# Reading mutations in a minibinder for a cellobiose-specific IIA component

The target is the cellobiose-specific IIA component of a phosphotransferase system (PTS) from Bacillota. The site is a largely helical surface with an adjoining loop, mixing hydrophobic, polar and charged side chains.

Target sequence: MDKLEQLAFELISNSGSARSHSFEALKLAKEGKIDQANEKIAIAREEILKAHKIQTQLIQKEANGDKIEVNILFIHAQDHLMTSILANDLIQEIIYMQEEINNFKK

Starting minibinder, 87 residues: SRYDEIVRELSREYLVLYDEFENIGDDEDAYQALIAKDEALADKVAAVAATADPDNLQFLIFLKLAANALAYDIAILRYRIARLRRQ

A model of the two together, with the target as the first chain:
């Protein structure tokens, strides 16, 4: 398997899992299970971190003059990473709002 | 080429911010200051992308890579701020 294809697959896999865990966290928060929601957000963040380390390695190669020939699969992997980061950010904010709503009901 | 020079410049600028990101202390003001720097570089990347040759796919993909890396760093810093505020 081509090295860039392996990196793209890892980007897609970790990003997709992070996005799934972020939405699981949202569901838990809406059920009032804020501690469990935060645990899922932490898992999602670790998965996004793995994908980000791949990004950083590629940028280091570019900074050193090692050109990287990219393809459509890698472009698609970037879309997965961006959507996963956005979902994680937005869901984090929604969990904070849900926590405040729960506190008002007390 | 001109595009190669821009790629190297943006990559080195990003790596300076990434080094700061890796060494940053657990302090909200420090996090916010670094977010501002990341956002400024993201704006620079977007400005370069707006005038780039739309047929130069390798360059455009690099710009997307740089933008995504900055978005991640910003997301992590915002998460750290939120964690501090919840204490």
């Amino acid at each position: 398997m081509d090295k860039l294809e392996q990196l793209a697959f890892e980007l897609i896999s970790n990003s997709g899992s992070a996005r799934s865990h972020s939405f699981e966290a949202l569901k838990l928060a809406k059920e009032g299970k804020i501690d469990q929601a935060n645990e899922k957000i932490a898992i999602a963040r670790e998965e996004i971190l793995k994908a980000h380390k791949i990004q950083t390695q590629l940028i280091q190669k570019e900074a050193n003059g090692d050109k990287i020939e990219v393809n459509i699969l890698f472009i698609h992997a970037q879309d997965h990473l961006m959507t996963s980061i956005l979902a994680n950010d937005l869901i984090q904010e929604i969990i904070y709002m849900q926590e405040e709503i729960n506190n008002f009901k007390k | 080429s001109r595009y190669d020079e821009i790629v190297r410049e943006l990559s080195r600028e990003y790596l300076v911010l990434y080094d700061e990101f890796e060494n940053i202390g657990d302090d909200e003001d420090a996090y916010q200051a670094l977010i501002a720097k990341d956002e400024a570089l993201a704006d620079k990347v977007a400005a370069v992308a707006a005038t780039a040759d739309p047929d130069n796919l390798q360059f455009l993909i690099f710009l997307k890579l740089a933008a995504n890396a900055l978005a991640y760093d910003i997301a992590i810093l915002r998460y750290r701020i939120a964690r501090l505020r919840r204490q």

The binder meets this site with helices 1 and 3. Nothing here has been tested in a laboratory: all structures and effects on binding are computed predictions. Every mutation is in the binder, and each design is compared with the parent, the best design up to that point.

## Asparagine 68 to methionine

Problem: Is this variant predicted to lose grip on the target?

Solution: Yes, its predicted grip loosens, and the parent stays. In helix 3, binder Asn68 hydrogen-bonds to target Gln78 and rests against target Met82. Methionine lacks the amide for that bond, a plausible cause, but its own placement cannot be modelled reliably.

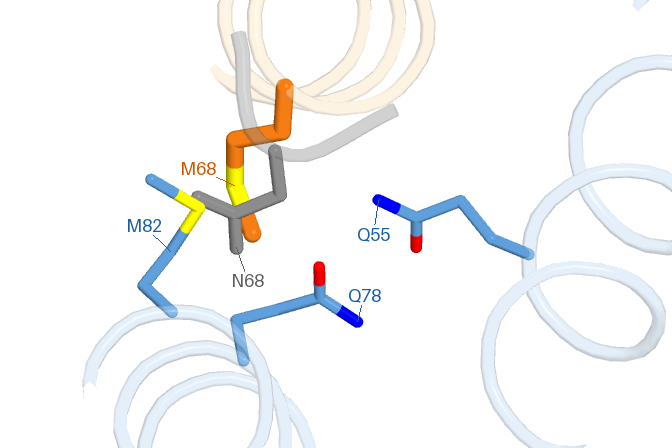
Asparagine 68 to methionine, with the old side chain gray, the new one orange, and target Gln55, Gln78 and Met82 blue. Each close-up shows one of several predicted models, with close polar atoms joined by dashes; the description keeps to bonds found in a majority of the models.

## Asparagine 68 to methionine, alanine 82 to methionine

Problem: Does this pair bring about stronger predicted binding than the parent's?

Solution: No, predicted binding weakens, and neither mutation is kept. Binder Ala82, farther along helix 3, has no consistent target contact, and the placement of both methionines is uncertain. Losing the binder's Asn68 amide may again be the cost.

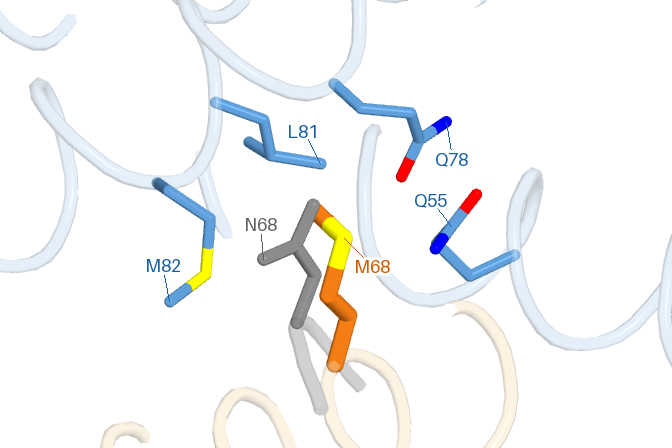
Asparagine 68 to methionine, with target Gln55, Gln78, Leu81 and Met82.

## Leucine 65 to phenylalanine

Problem: Would you expect a stronger or weaker binder?

Solution: Weaker, by prediction, so leucine stays. Binder Leu65 in helix 3 nestles against target Gln55, Ile59 and Phe74. A rigid ring may fit poorly there, although no dependable structure is available to show it.

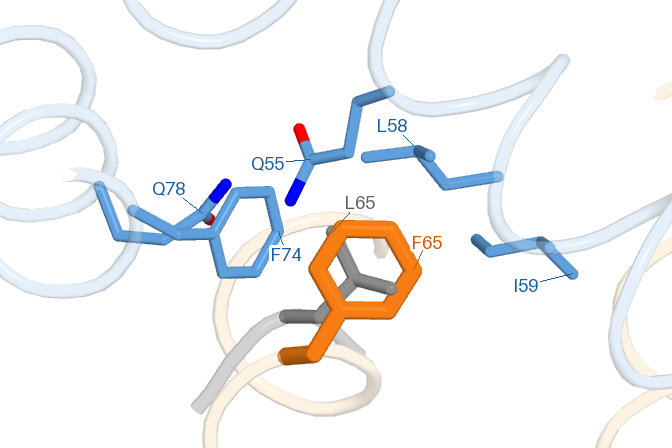
Leucine 65 to phenylalanine, with target Gln55, Ile59 and Phe74.

## Leucine 65 to methionine

Problem: Would this variant be expected to lose grip?

Solution: No, its predicted grip tightens greatly, and it becomes the parent. Binder Met65 retains target Gln55 and Phe74, and reaches target Leu58 and Gln78 in place of Ile59. Binder Leu57 also gains target Ile75, and binder Ile61 gains target Phe74. A flexible, unbranched hydrophobic chain probably follows this surface better than branched leucine or a ring.

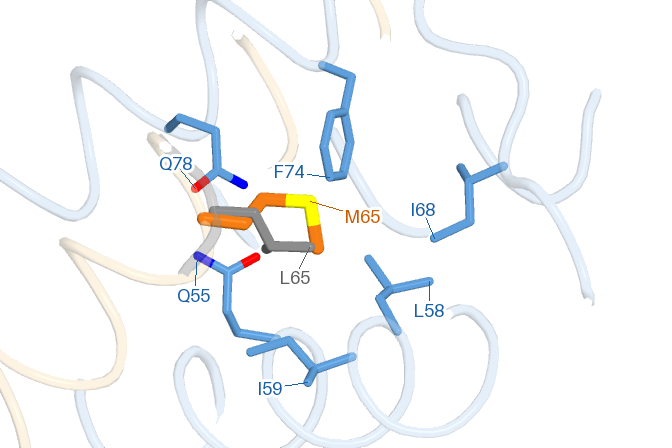
Leucine 65 to methionine, with target Gln55, Leu58, Phe74 and Gln78.

## Isoleucine 76 to glutamate

Problem: Does this mutation strengthen predicted binding?

Solution: Yes, stronger binding is predicted, and glutamate is carried forward. Binder Ile76 in helix 3 simply leans on target Arg45, whereas glutamate forms a salt bridge with it. Matching the positive charge likely explains the gain. Elsewhere, binder Arg12 gains a hydrogen bond to the target's Ala63 backbone, while binder Tyr79 leaves target Gln92.

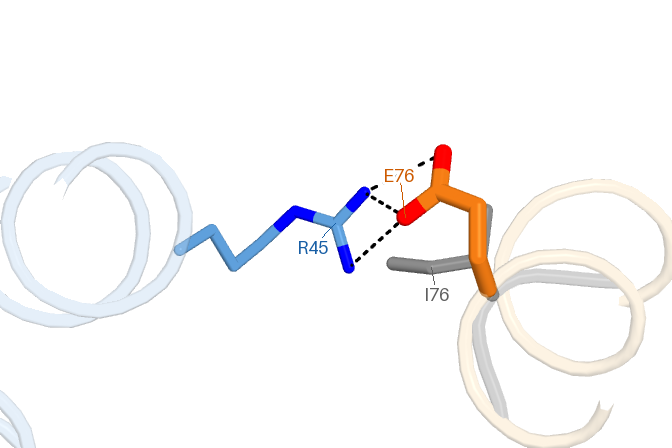
Isoleucine 76 to glutamate, with target Arg45.

## Asparagine 68 to tyrosine, arginine 86 to tyrosine

Problem: Would you predict a stronger or weaker binder from this pair?

Solution: Much weaker in the prediction, so both are dropped. Binder Tyr68 still touches target Gln78 and Met82, but loses asparagine's hydrogen bonds to that glutamine's side chain and backbone. At the end of helix 3, binder Tyr86 fails to keep arginine's contact with target Tyr96. A salt bridge from binder Arg78 to target Asp89 also disappears. Either mutation could be responsible.

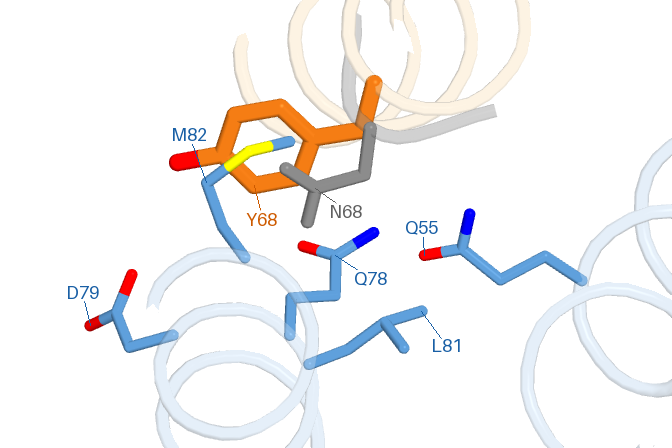
Asparagine 68 to tyrosine, with target Gln78, Asp79 and Met82.

## Lysine 64 to tyrosine, tyrosine 72 to valine

Problem: Is this variant expected to lose its grip?

Solution: No, its predicted grip stays about the same, and the parent is retained. Binder Tyr64 replaces lysine's salt bridge to target Asp79 with a hydrogen bond. Binder Val72 keeps target His52 but trades target Ile48 and Leu49 for Leu81 and Ile85, while binder Phe21 and Glu76 pick up target Leu49. Gains and losses from these helix 3 mutations may cancel.

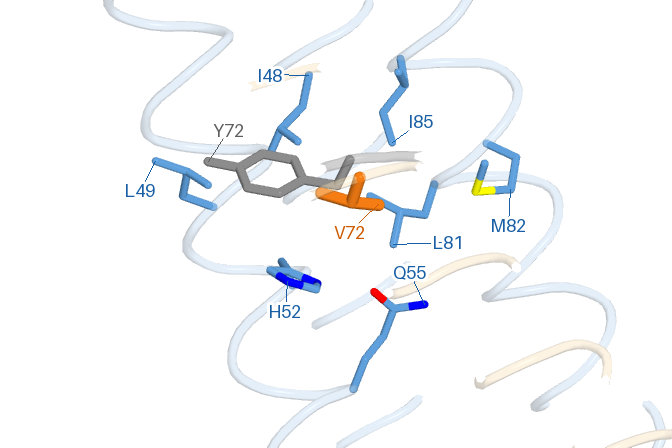
Tyrosine 72 to valine, with target Ile48, Leu49, His52, Leu81 and Ile85.

## Methionine 65 to leucine

Problem: Does leucine give stronger predicted binding than the parent's?

Solution: No, predicted binding weakens, and methionine stays. In this background both side chains touch target Gln55, Leu58, Ile59 and Phe74, but only methionine extends to target Gln78. With leucine, binder Asn68 also loses its bond to that residue's backbone, and binder Ile61 loses target Phe74. Methionine's reach appears useful here.

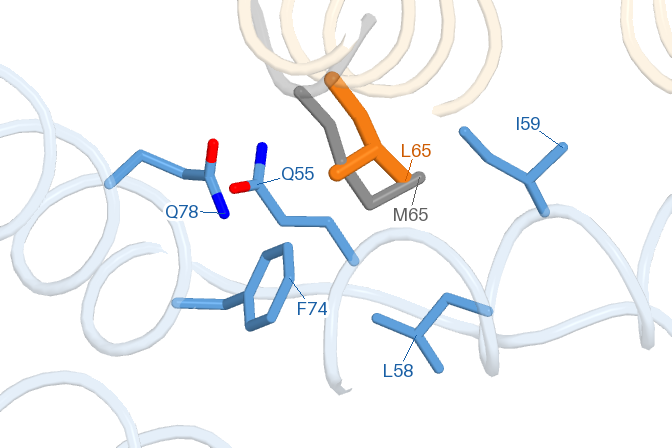
Methionine 65 to leucine, with target Leu58, Phe74 and Gln78.

## Arginine 78 to histidine

Problem: Would you call the modelled result a stronger or weaker binder?

Solution: Weaker, as modelled, so arginine remains. Binder Arg78 in helix 3 forms salt bridges with target Asp89 and Glu93. Histidine, shorter and mostly uncharged, makes no lasting contact. Losing positive charge near this acidic patch may outweigh new packing elsewhere, such as binder Ala71 against target Met82.

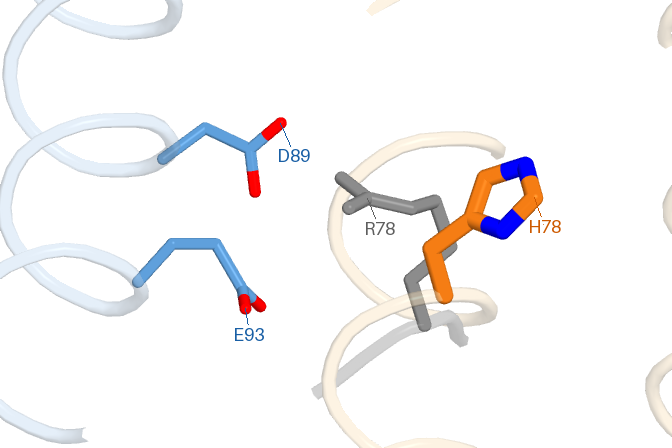
Arginine 78 to histidine, with target Asp89 and Glu93.

## Leucine 57 to phenylalanine, arginine 86 to glutamine

Problem: Would this variant's predicted grip loosen?

Solution: No, its predicted grip is essentially unchanged, and neither mutation is adopted. Neither leucine nor phenylalanine at binder position 57 holds a steady contact here. Binder Gln86 only grazes target Tyr96, which arginine lies against, suggesting that this contact contributes little.

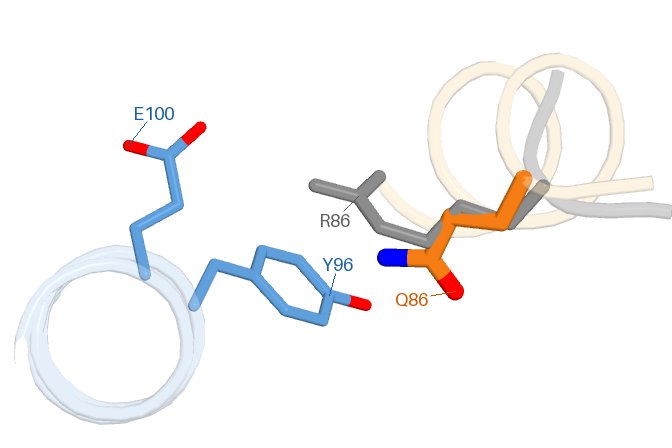
Arginine 86 to glutamine, with target Tyr96 and Glu100.

## Alanine 69 to tyrosine

Problem: Does this mutation bring about stronger computed binding?

Solution: No, computed binding weakens sharply, and alanine stays. Binder Ala69 in helix 3 only brushes target His52 and Ile59. Tyrosine presses against both and against target Gln55, whose backbone it hydrogen-bonds. However, binder Ile61, Phe62 and Lys64 lose their packing with target Phe74, Glu62 and Gln78, respectively. The large ring may wedge the neighboring surfaces apart.

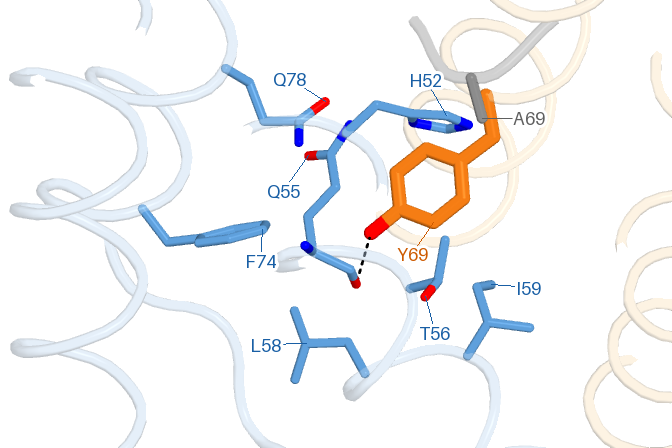
Alanine 69 to tyrosine, with target His52, Gln55 and Ile59.

## Alanine 75 to glutamine

Problem: Should you expect a stronger or weaker binder?

Solution: Neither; predicted binding is comparable, and the parent stands. Like alanine at this helix 3 position, glutamine touches target Asp89, and it adds a hydrogen bond to target Asn88. Binder Arg78 loses its salt bridge to target Asp89, possibly offsetting the addition.

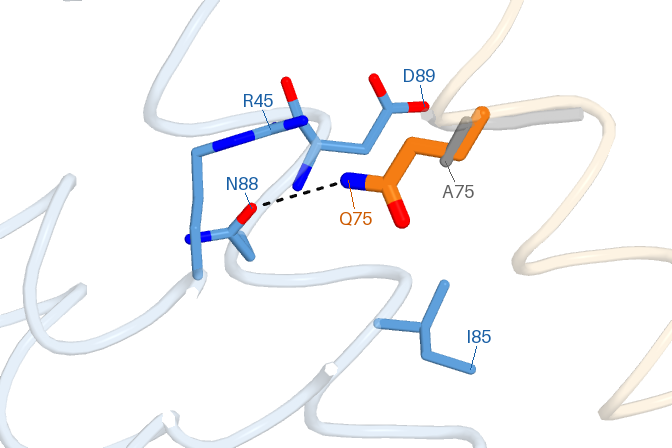
Alanine 75 to glutamine, with target Arg45, Asn88 and Asp89.

## Alanine 75 to serine

Problem: Is the serine variant predicted to lose grip?

Solution: No, its predicted grip tightens, making it the new parent. Where alanine merely touches target Asp89, binder Ser75 hydrogen-bonds to both target Arg45 and Asp89. Binder Tyr79 also regains target Gln92. The small hydroxyl seems to suit this charged spot well enough to outweigh losing the bridge from binder Arg78 to target Asp89.

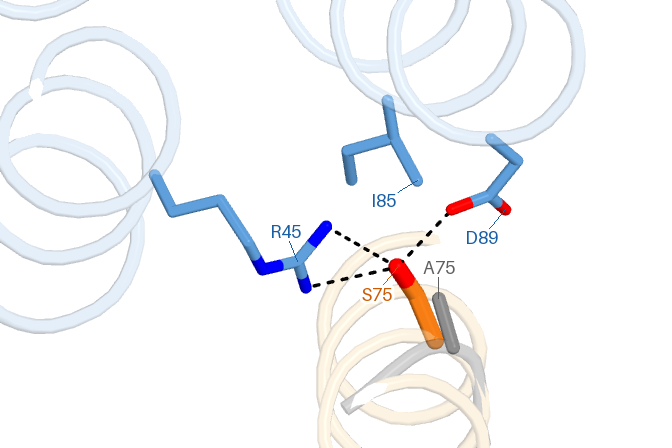
Alanine 75 to serine, with target Arg45, Ile85 and Asp89.

## Isoleucine 61 to glycine, alanine 66 to tyrosine

Problem: Does this pair give stronger predicted binding than the parent's?

Solution: Yes, predicted binding strengthens, and both helix 3 mutations are kept. Binder Gly61 gives up most of isoleucine's contact with target Val70, Phe74 and Ile75, while binder Tyr66 settles against target Ile59, which alanine scarcely reaches. In helix 1, binder Arg8 gains a salt bridge, packing and a backbone hydrogen bond with target Glu62, as binder Ser11 stops packing there. Binder Met65 loses target Gln78. The gains presumably outweigh the losses, but neither mutation can be credited alone.

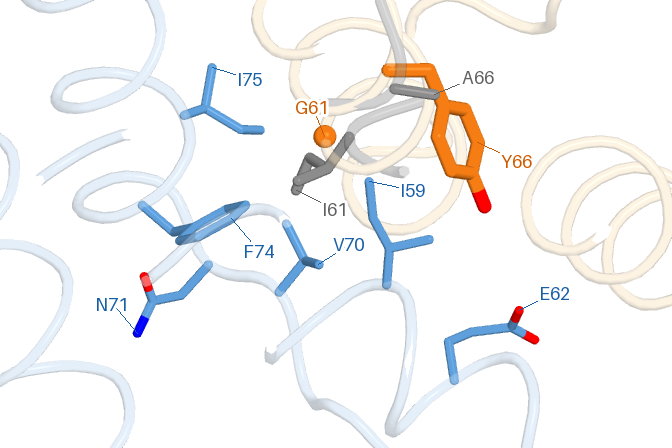
Isoleucine 61 to glycine and alanine 66 to tyrosine, with target Ile59, Glu62, Val70, Phe74 and Ile75.

## Methionine 65 to leucine, with binder Gly61 and Tyr66

Problem: In this parent, would you expect leucine to make a stronger or weaker binder?

Solution: Neither; the prediction is about level, and methionine is retained. Leucine keeps target Gln55 and Ile59 but loses target Leu58 and Phe74. Methionine no longer reaches target Gln78 in this parent, which may be why its earlier advantage fades.

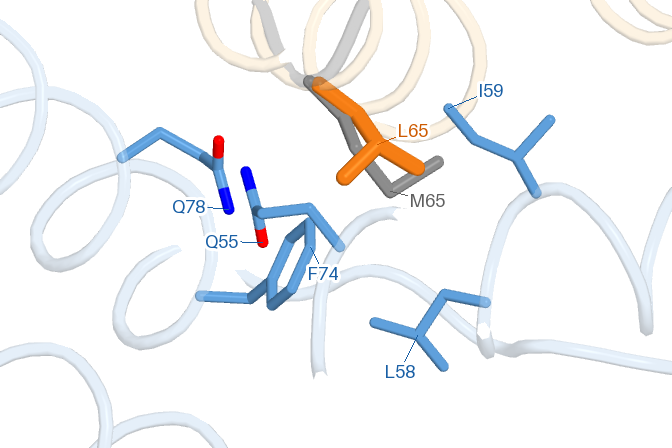
Methionine 65 to leucine, with target Gln55, Leu58, Ile59 and Phe74.

## Leucine 57 to serine, aspartate 73 to methionine

Problem: Would this variant be expected to lose grip?

Solution: Yes, its predicted grip loosens, and both mutations are discarded. Binder Leu57 now rests on target Ile75, which serine hardly touches. Binder Asp73, also in helix 3, hydrogen-bonds to target His52, whereas methionine finds no stable partner. Binder Tyr14 bonds to that histidine instead but leaves target Thr56. The two mutations' effects cannot be separated.

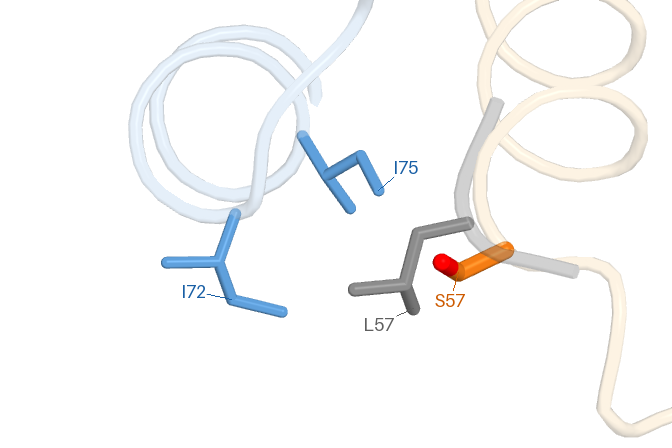
Leucine 57 to serine, with target Ile72 and Ile75.

## Tyrosine 72 to valine

Problem: Does this mutation alone strengthen predicted binding?

Solution: No, predicted binding weakens, and tyrosine stays. Valine again exchanges target Ile48 and Leu49 for Leu81 and Ile85, and binder Gln58 loses a hydrogen bond to the target's Ile68 backbone. The ring probably covers this patch better. The earlier neutral result could reflect compensation by lysine 64 to tyrosine, or the different parent.

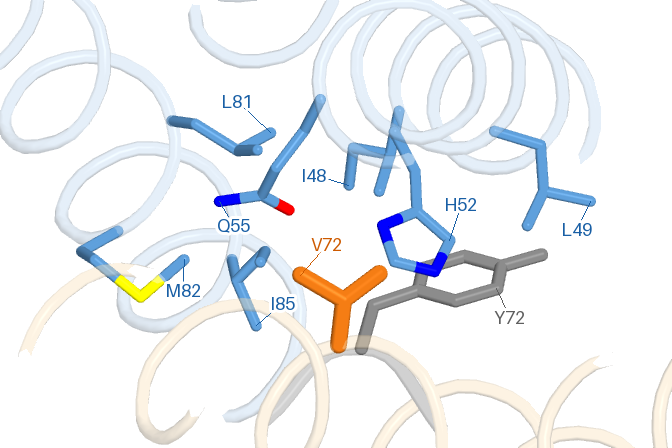
Tyrosine 72 to valine, with target Ile48, Leu49, His52, Leu81 and Ile85.

## The resulting design

The best design combines isoleucine 61 to glycine, leucine 65 to methionine, alanine 66 to tyrosine, alanine 75 to serine and isoleucine 76 to glutamate. It is predicted to bind far better than the start, with a confidently modelled interface.

Final sequence: SRYDEIVRELSREYLVLYDEFENIGDDEDAYQALIAKDEALADKVAAVAATADPDNLQFLGFLKMYANALAYDISELRYRIARLRRQ

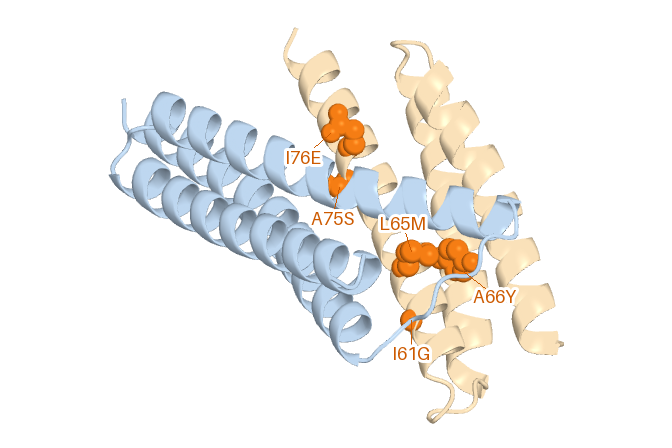
The final complex, with the target pale blue, the binder pale orange and side chains that differ from the start as orange spheres.

## What this target wants from a binder

Binder helix 3 carries most of the modelled interface, supported by helix 1, where binder Arg8 pairs with target Glu62 and binder Tyr14 and Leu15 cover target Ile59.

For packing, the predictions favor flexible methionine at binder position 65, though leucine matches it in the final background, and tyrosine at 72. Binder Gly61 and Tyr66 are supported only as a pair. For polar contacts, they favor binder Glu76 opposite target Arg45, a small hydroxyl at binder position 75, and arginine over histidine at 78. They also favor keeping binder Asn68 bonded to target Gln78 and, less certainly, binder Asp73 bonded to target His52.

The predictions argue against phenylalanine at binder position 65, methionine at 68, and especially a bulky tyrosine at 69, where added local contacts come with the loss of neighboring ones.